# Designing a minibinder against an Actinomycetes HTH hxlR-type domain-containing protein

Target sequence: MHDPNSQECQAIRRVLDVLGRSWAGPLLWAMLKGAERYGEIKAGAPGVSDAVLATRLREFTEHGLAERLVDPGPPVQVRYVLTDAGRDTRTLLGELQAYAARHPEVLR

Starting binder: SDEELLDRLILLFSQDGPDKSEEDKKEAQEILEEYSKLPIVKEALKKRSELTKKGYSDDDIADAAQVFIDEYKENN

Here is the predicted structure of the unmutated complex.
Amino acid sequence: MHDPNSQECQAIRRVLDVLGRSWAGPLLWAMLKGAERYGEIKAGAPGVSDAVLATRLREFTEHGLAERLVDPGPPVQVRYVLTDAGRDTRTLLGELQAYAARHPEVLR
Amino acid sequence: SDEELLDRLILLFSQDGPDKSEEDKKEAQEILEEYSKLPIVKEALKKRSELTKKGYSDDDIADAAQVFIDEYKENN
């Protein structure tokens, strides 16, 4: 039995509404490798603009993939720490990398 | 919109880093050319100057910028 609005289709859509956004994968990958501060995350995703980066970090926080921690300092420091759900994206991103490796001429 | 401008203000704080792209530099300049009279832009530039005088790193300045933007959003 298949329903286009089934729980399976809606679950996939919810995930892709966040992880399917531009730069979301590369940014999460940088964070999985240990980047937590804004500048570290930006350096881990060469070419990302500040506007996109700021938006994605807000979305990750709002959707429970990252927790935003502020140390009052001085100097003030802000860190984006992956939650358990955020770290679990490693499996999904690993499969995306494997797919791309298996099909190097597709999705160009 | 006001939220779009606020998200872009961080561009005014990190203009000298090795990772700052030509696109980010151009966008920062556009903000200055179009919005320089706005109090929030003037306050952002003043805050950047204060942080630079304290000798904070580019990463510390970027973090302080995020808090500056948070505080502005909370008061408006």

All structures and outcomes here come from computational predictions of the binding interface, not from measurements.

## Trial 1: Y56R/D60Y/D63Q

If the binder carries Y56R/D60Y/D63Q, does binding get stronger?

Prediction: No, it weakens greatly. In the starting design, binder Tyr56 and Asp60 rest against target Pro75, while Asp60 and Asp63, on helix 4, form salt bridges with target Arg37. The variant cannot be placed reliably, perhaps because it removes these acids and adds a positive charge nearby.

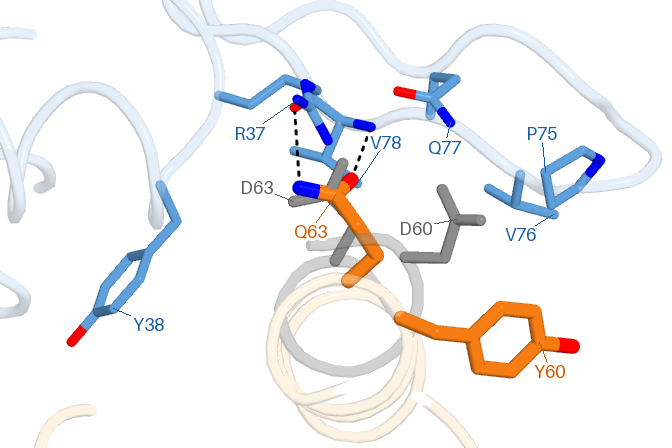
D63Q and D60Y near target Arg37, Pro75 and Val78, with old side chains gray, new ones orange and target residues blue. Only one of the repeated predictions is pictured each time, with dashes for its possible hydrogen bonds; a bond that most other predictions lack is treated as absent in the text.

## Trial 2: L11R/Q66K

Does binding get worse or better with L11R/Q66K?

Prediction: Most likely much worse. Binder Leu11, on helix 1, lies against target Asp50. Binder Gln66, on helix 4, contacts target Tyr38 and Val78 and hydrogen-bonds to Tyr80. No dependable complex emerges with long, positive side chains in their place, and either mutation could be responsible.

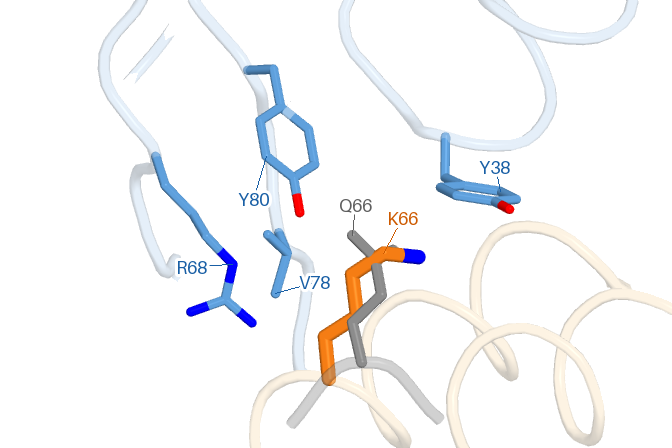
Q66K beside target Tyr38, Val78 and Tyr80.

## Trial 3: L11A/D19N

Is L11A/D19N bad news for binding?

Prediction: No, it is good news. Binder Asp19, in a loop, only grazes target Lys42, whereas Asn19 makes a backbone hydrogen bond to it and meets target Ala43. The smaller Ala11 hardly reaches target Asp50, possibly leaving room for the hydrogen bond that binder Ser14 now makes there. This variant becomes the working design.

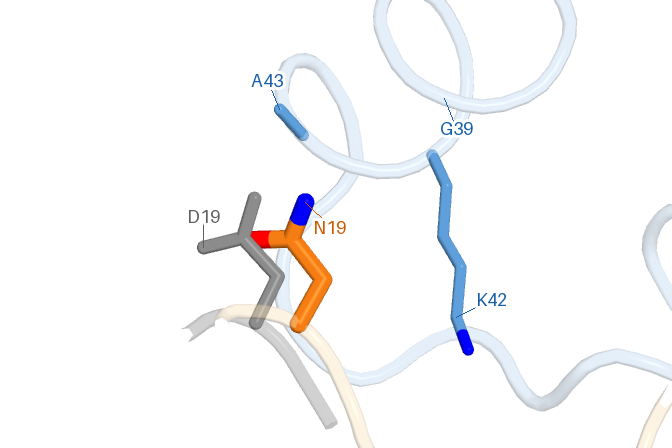
D19N beside target Lys42 and Ala43.

## Trial 4: I10M/D24N/D63Y

Is the binder worse after I10M/D24N/D63Y than the working design?

Prediction: Yes, far worse. Binder Ile10 sits against target Tyr38 and Asp50, while Asp24, on helix 2, and Asp63 pair with target Lys42 and Arg37, respectively. Neutralizing these acids may be why the variant finds no convincing position.

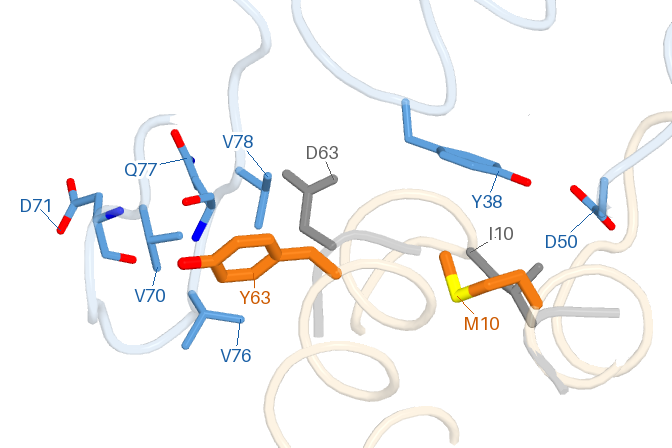
D63Y and I10M near target Tyr38, Asp50 and Val78, with the variant overlaid on the earlier pose.

## Trial 5: D7E/N19Y/D63L

What happens to binding with D7E/N19Y/D63L?

Prediction: It gets much weaker, and the binding mode is uncertain. On helix 1, Glu7 keeps the charge that binder Asp7 offers target Arg58, while Tyr19 adds bulk to the loop. Leu63 is a likelier cause, since it can reproduce neither Asp63's salt bridge nor its hydrogen bond to the backbone of target Val78.

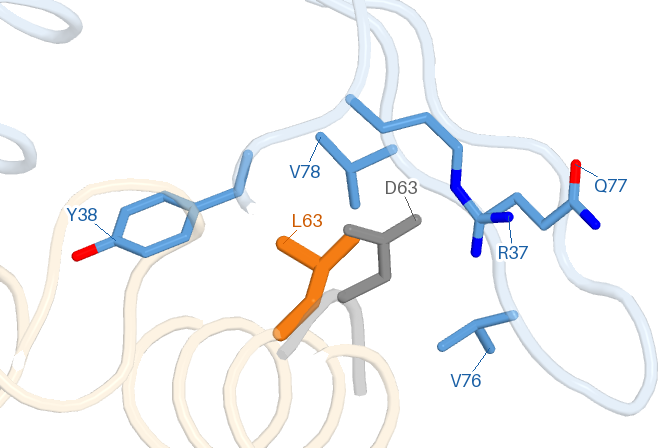
D63L near target Arg37 and Val78, with the variant overlaid on the earlier pose.

## Trial 6: D7S/D63R

How does D7S/D63R compare with the working design?

Prediction: It probably falls far short, and it yields no trustworthy complex. Binder Ser7 cannot form a salt bridge with target Arg58. Binder Arg63 puts a positive charge where an acid meets target Arg37, so repulsion is plausible.

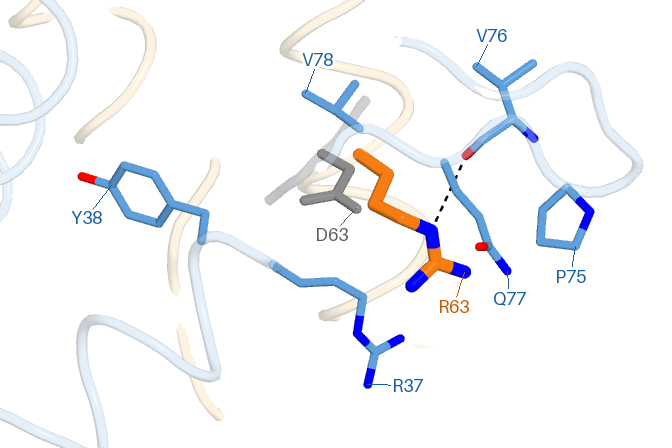
D63R near target Arg37, Gln77 and Val78.

## Trial 7: S14T/N19D/D24E

If the binder carries S14T/N19D/D24E, does binding get stronger?

Prediction: No, it stays about the same. Binder Thr14 and Asp19 make no lasting target contact. Glu24 keeps the salt bridge to target Lys42 but leaves Ser49 and Asp50. Escaping Asp50's negative charge, along with a new contact between binder Asp7 and target Ala54, may offset the losses. The working design is unchanged.

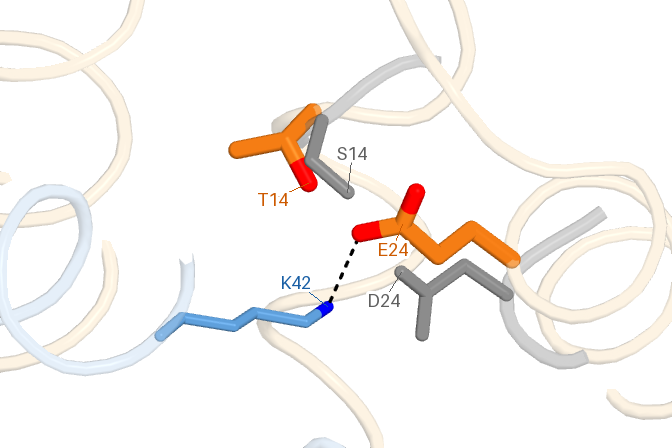
D24E and S14T with target Lys42, the old binder overlaid on the new pose.

## Trial 8: D7R/D60N

Does binding get worse or better with D7R/D60N?

Prediction: Most likely neither, so the mutations are not kept. Binder Arg7 replaces a salt bridge with a like charge near target Arg58. Binder Asn60 still rests on target Pro75 and holds Arg37 through a hydrogen bond. Neither original acid seems essential.

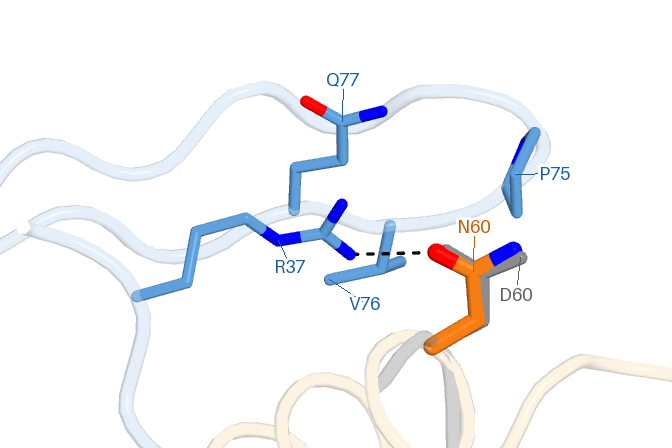
D60N beside target Arg37 and Pro75.

## Trial 9: D7L/A64V

Is D7L/A64V bad news for binding?

Prediction: Yes, very bad news. Binder Leu7 gives up the salt bridge and only brushes target Ala54, Thr55 and Arg58. On helix 4, Val64 presses on target Val76, which Ala64 hardly reaches. Elsewhere, binder Ser14 loses target Asp50, and binder Glu23 and Asp24 lose Ser49. Since trial 8 tolerates losing Asp7, the larger Val64 may be shifting the binder.

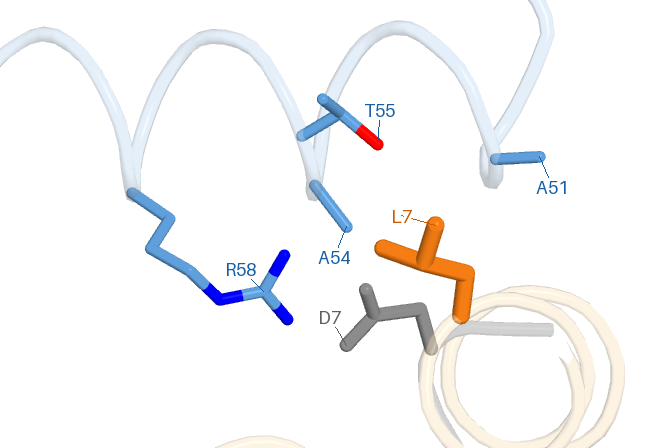
D7L beside target Ala54, Thr55 and Arg58.

## Trial 10: N19K/A64V

Is the binder worse after N19K/A64V than the working design?

Prediction: Yes, much worse, with no reliable placement. Binder Lys19 brings a positive charge to the loop facing target Lys42. Val64 again accompanies a large loss, which suggests that a branched side chain fits poorly beside target Val76.

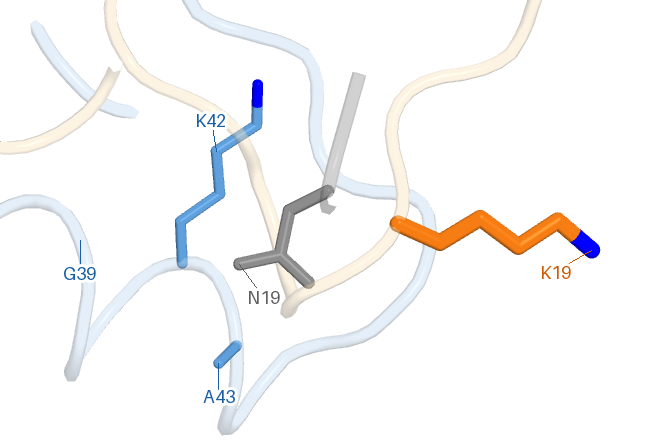
N19K near target Lys42 and Ala43, with the variant overlaid on the earlier pose.

## Trial 11: N19R/D24Q/Y56H

What happens to binding with N19R/D24Q/Y56H?

Prediction: It gets weaker. Binder Arg19 loses hold of target Lys42 and Ala43, Gln24 touches Lys42 without a salt bridge, and His56 scarcely reaches target Pro75. New contacts with target Asp50 and Ala51 apparently do not compensate.

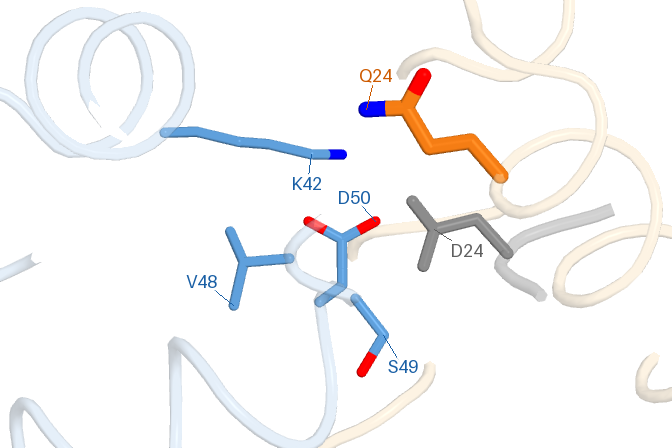
D24Q near target Lys42, Ser49 and Asp50.

## Trial 12: N19D/D63N

How does N19D/D63N compare with the working design?

Prediction: It probably performs far worse, and its position on the target is unresolved. Binder Asp19 is tolerated in trial 7, which points toward Asn63. Asparagine has nearly the shape of aspartate but lacks the charge to pair with target Arg37.

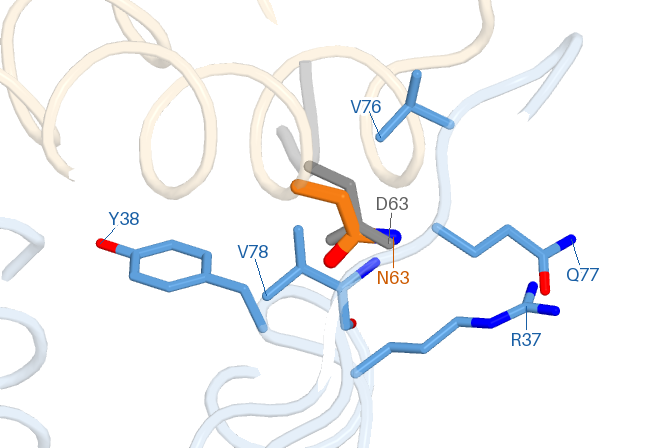
D63N near target Arg37, Gln77 and Val78.

## Trial 13: D63N/A64Q

If the binder carries D63N/A64Q, does binding get stronger?

Prediction: No, it weakens sharply. Binder Asn63 hydrogen-bonds to the backbone of target Val76 and Val78 but loses the Arg37 salt bridge, while Gln64 only skims Val76. Binder Asp59 pairs with Arg37 instead, yet binder Asn19 and Tyr56 lose their contacts. This suggests that Asp63 helps align the whole interface.

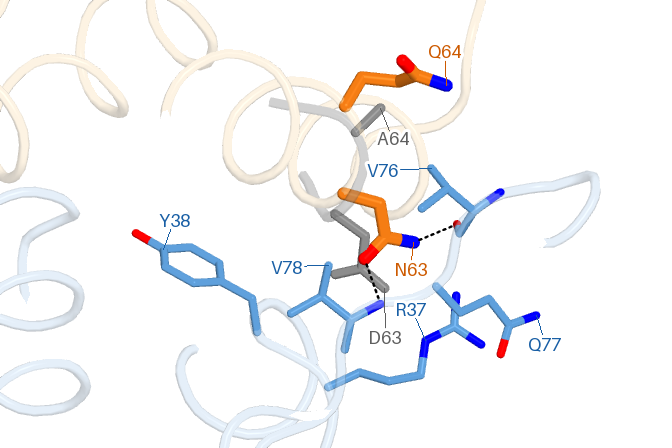
D63N and A64Q near target Arg37, Val76 and Val78.

## Trial 14: D7N/N19A/D24S

Does binding get worse or better with D7N/N19A/D24S?

Prediction: Most likely neither, and the working design stays. Binder Asn7 trades target Arg58 for a hydrogen bond to Thr55. Ala19 keeps the backbone hydrogen bond to target Lys42, and Ser24 hydrogen-bonds to Lys42 and Asp50. A small polar residue thus seems able to stand in for Asp24.

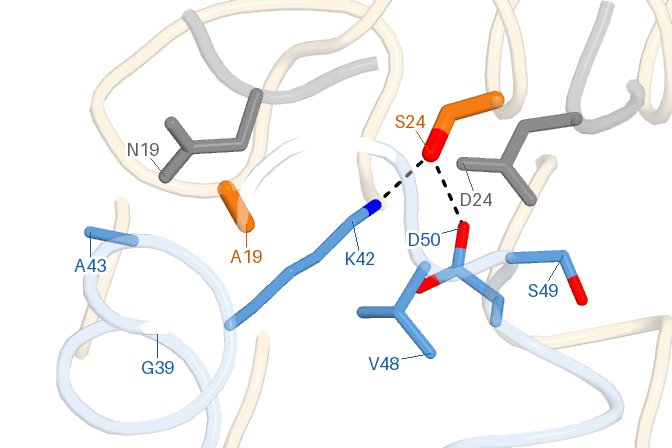
D24S and N19A near target Lys42, Ala43 and Asp50.

## Trial 15: E23Y/A64P

Is E23Y/A64P bad news for binding?

Prediction: Yes, very bad news, and no credible complex forms. Binder Tyr23 puts a bulky ring where Glu23, on helix 2, meets target Ser49. Pro64 lacks the backbone amide hydrogen that a helix needs and may distort helix 4 right beside Asp63.

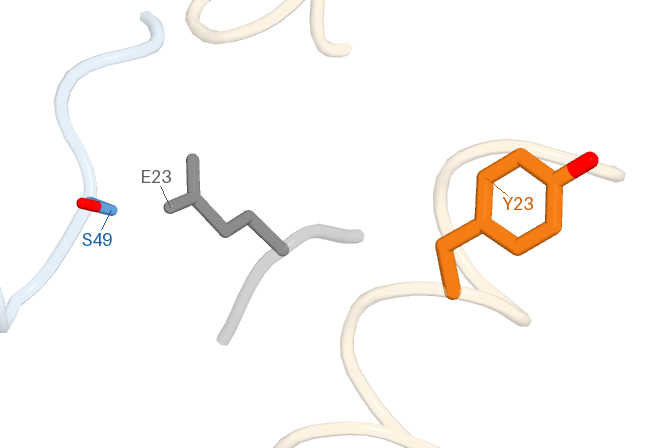
E23Y near target Ser49, with the variant overlaid on the earlier pose.

## Trial 16: V67A/D70S

Is the binder worse after V67A/D70S than the working design?

Prediction: Yes, it binds worse. On helix 4, Ala67 still meets target Val76 but offers less nonpolar surface than valine. Binder Ser70 reduces the salt bridge with target Arg68 to a hydrogen bond. Either change could explain the loss.

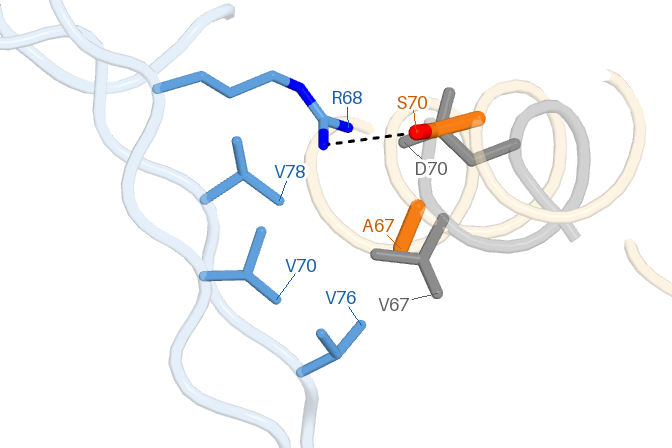
V67A and D70S near target Arg68 and Val76.

## Trial 17: D59N/A62L

What happens to binding with D59N/A62L?

Prediction: It improves. On helix 4, binder Asn59 rests against target Gly39, replacing Asp59's backbone hydrogen bond to Arg37. Leu62 lies against target Tyr38, which Ala62 only grazes. Covering that aromatic ring with a larger nonpolar side chain plausibly helps, though neither mutation is tested alone. Both enter the working design.

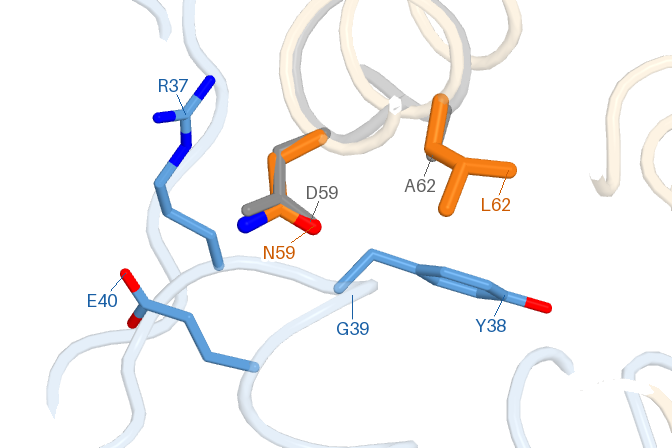
D59N and A62L beside target Arg37, Tyr38 and Gly39.

## Trial 18: I10M/S14N/L38K

How does I10M/S14N/L38K compare with the working design?

Prediction: It probably outperforms it. Binder Met10 keeps isoleucine's contacts with target Tyr38 and Asp50. Asn14 keeps the hydrogen bond to Asp50 and also nestles against it, while binder Asn19 fits closer to target Lys42. Binder residue 38, in a loop, makes no lasting target contact as leucine or lysine. The gain may reflect a snugger fit, and all three mutations are carried forward.

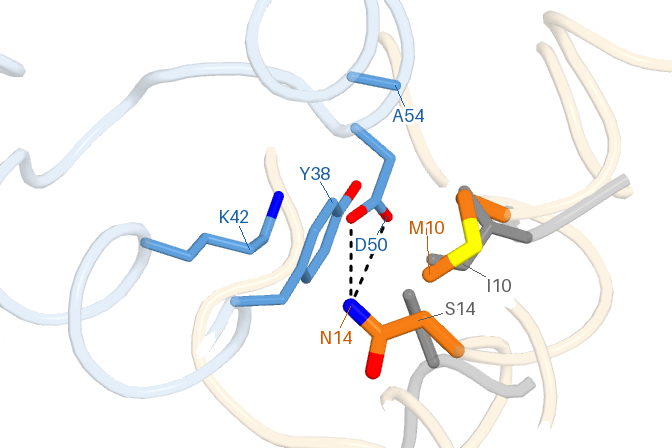
I10M and S14N near target Tyr38, Lys42 and Asp50.

## Trial 19: A64S/Q66E

If the binder carries A64S/Q66E, does binding get stronger?

Prediction: No, it weakens. Binder Ser64 makes only glancing contact with target Val76. Glu66 keeps the Tyr38 contact and the Tyr80 hydrogen bond on the target, but shifts its packing from Val78 to Tyr80. A charge among these aromatic and nonpolar side chains may be costly.

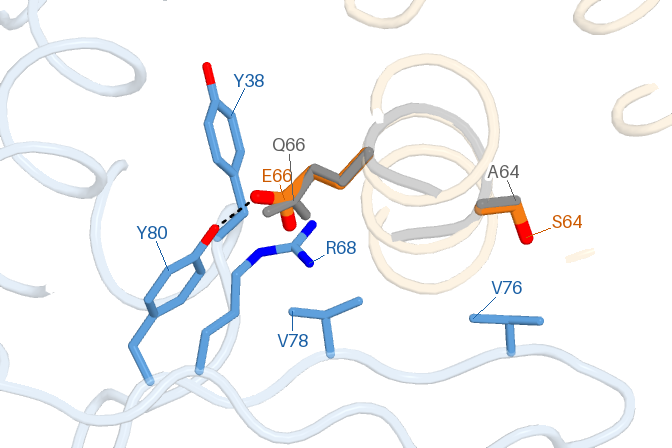
Q66E and A64S near target Tyr38, Val76, Val78 and Tyr80.

## The final design

The best design is the one from trial 18, carrying I10M/L11A/S14N/D19N/L38K/D59N/A62L. It is predicted to bind far better than the starting design, with a confidently modelled interface.

Final binder: SDEELLDRLMALFNQDGPNKSEEDKKEAQEILEEYSKKPIVKEALKKRSELTKKGYSDNDILDAAQVFIDEYKENN

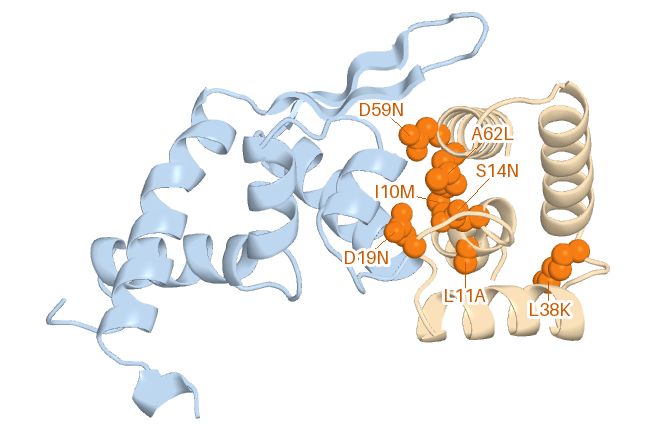
The whole final complex, with the target pale blue, the binder pale orange and side chains that differ from the start as orange spheres.

## What this target wants from a binder

Because mutations always come in groups, these preferences are inferences. Above all, the predictions favor aspartate at binder position 63, where it pairs with target Arg37 and hydrogen-bonds to the Val78 backbone. Every variant replacing it fares far worse.

Along the rest of helix 4, they favor nonpolar Leu62 against target Tyr38, neutral Gln66 beside Tyr38 and Tyr80, Val67 against Val76, and acidic Asp70 opposite Arg68. Binder Tyr56 and Asp60 cover target Pro75, though asparagine can serve at 60. Position 64 is best left as alanine.

Around target Asp50 and Lys42, the predictions favor binder Met10, a small Ala11, and hydrogen-bonding Asn14 and Asn19. Position 24 accepts an acid or a serine able to engage Lys42. Binder Asp7 pairs with target Arg58 but appears replaceable.

The predictions disfavor removing the charge at binder position 63, putting larger residues or proline at 64, placing bulky or positive residues at 19, and adding a charge at 66.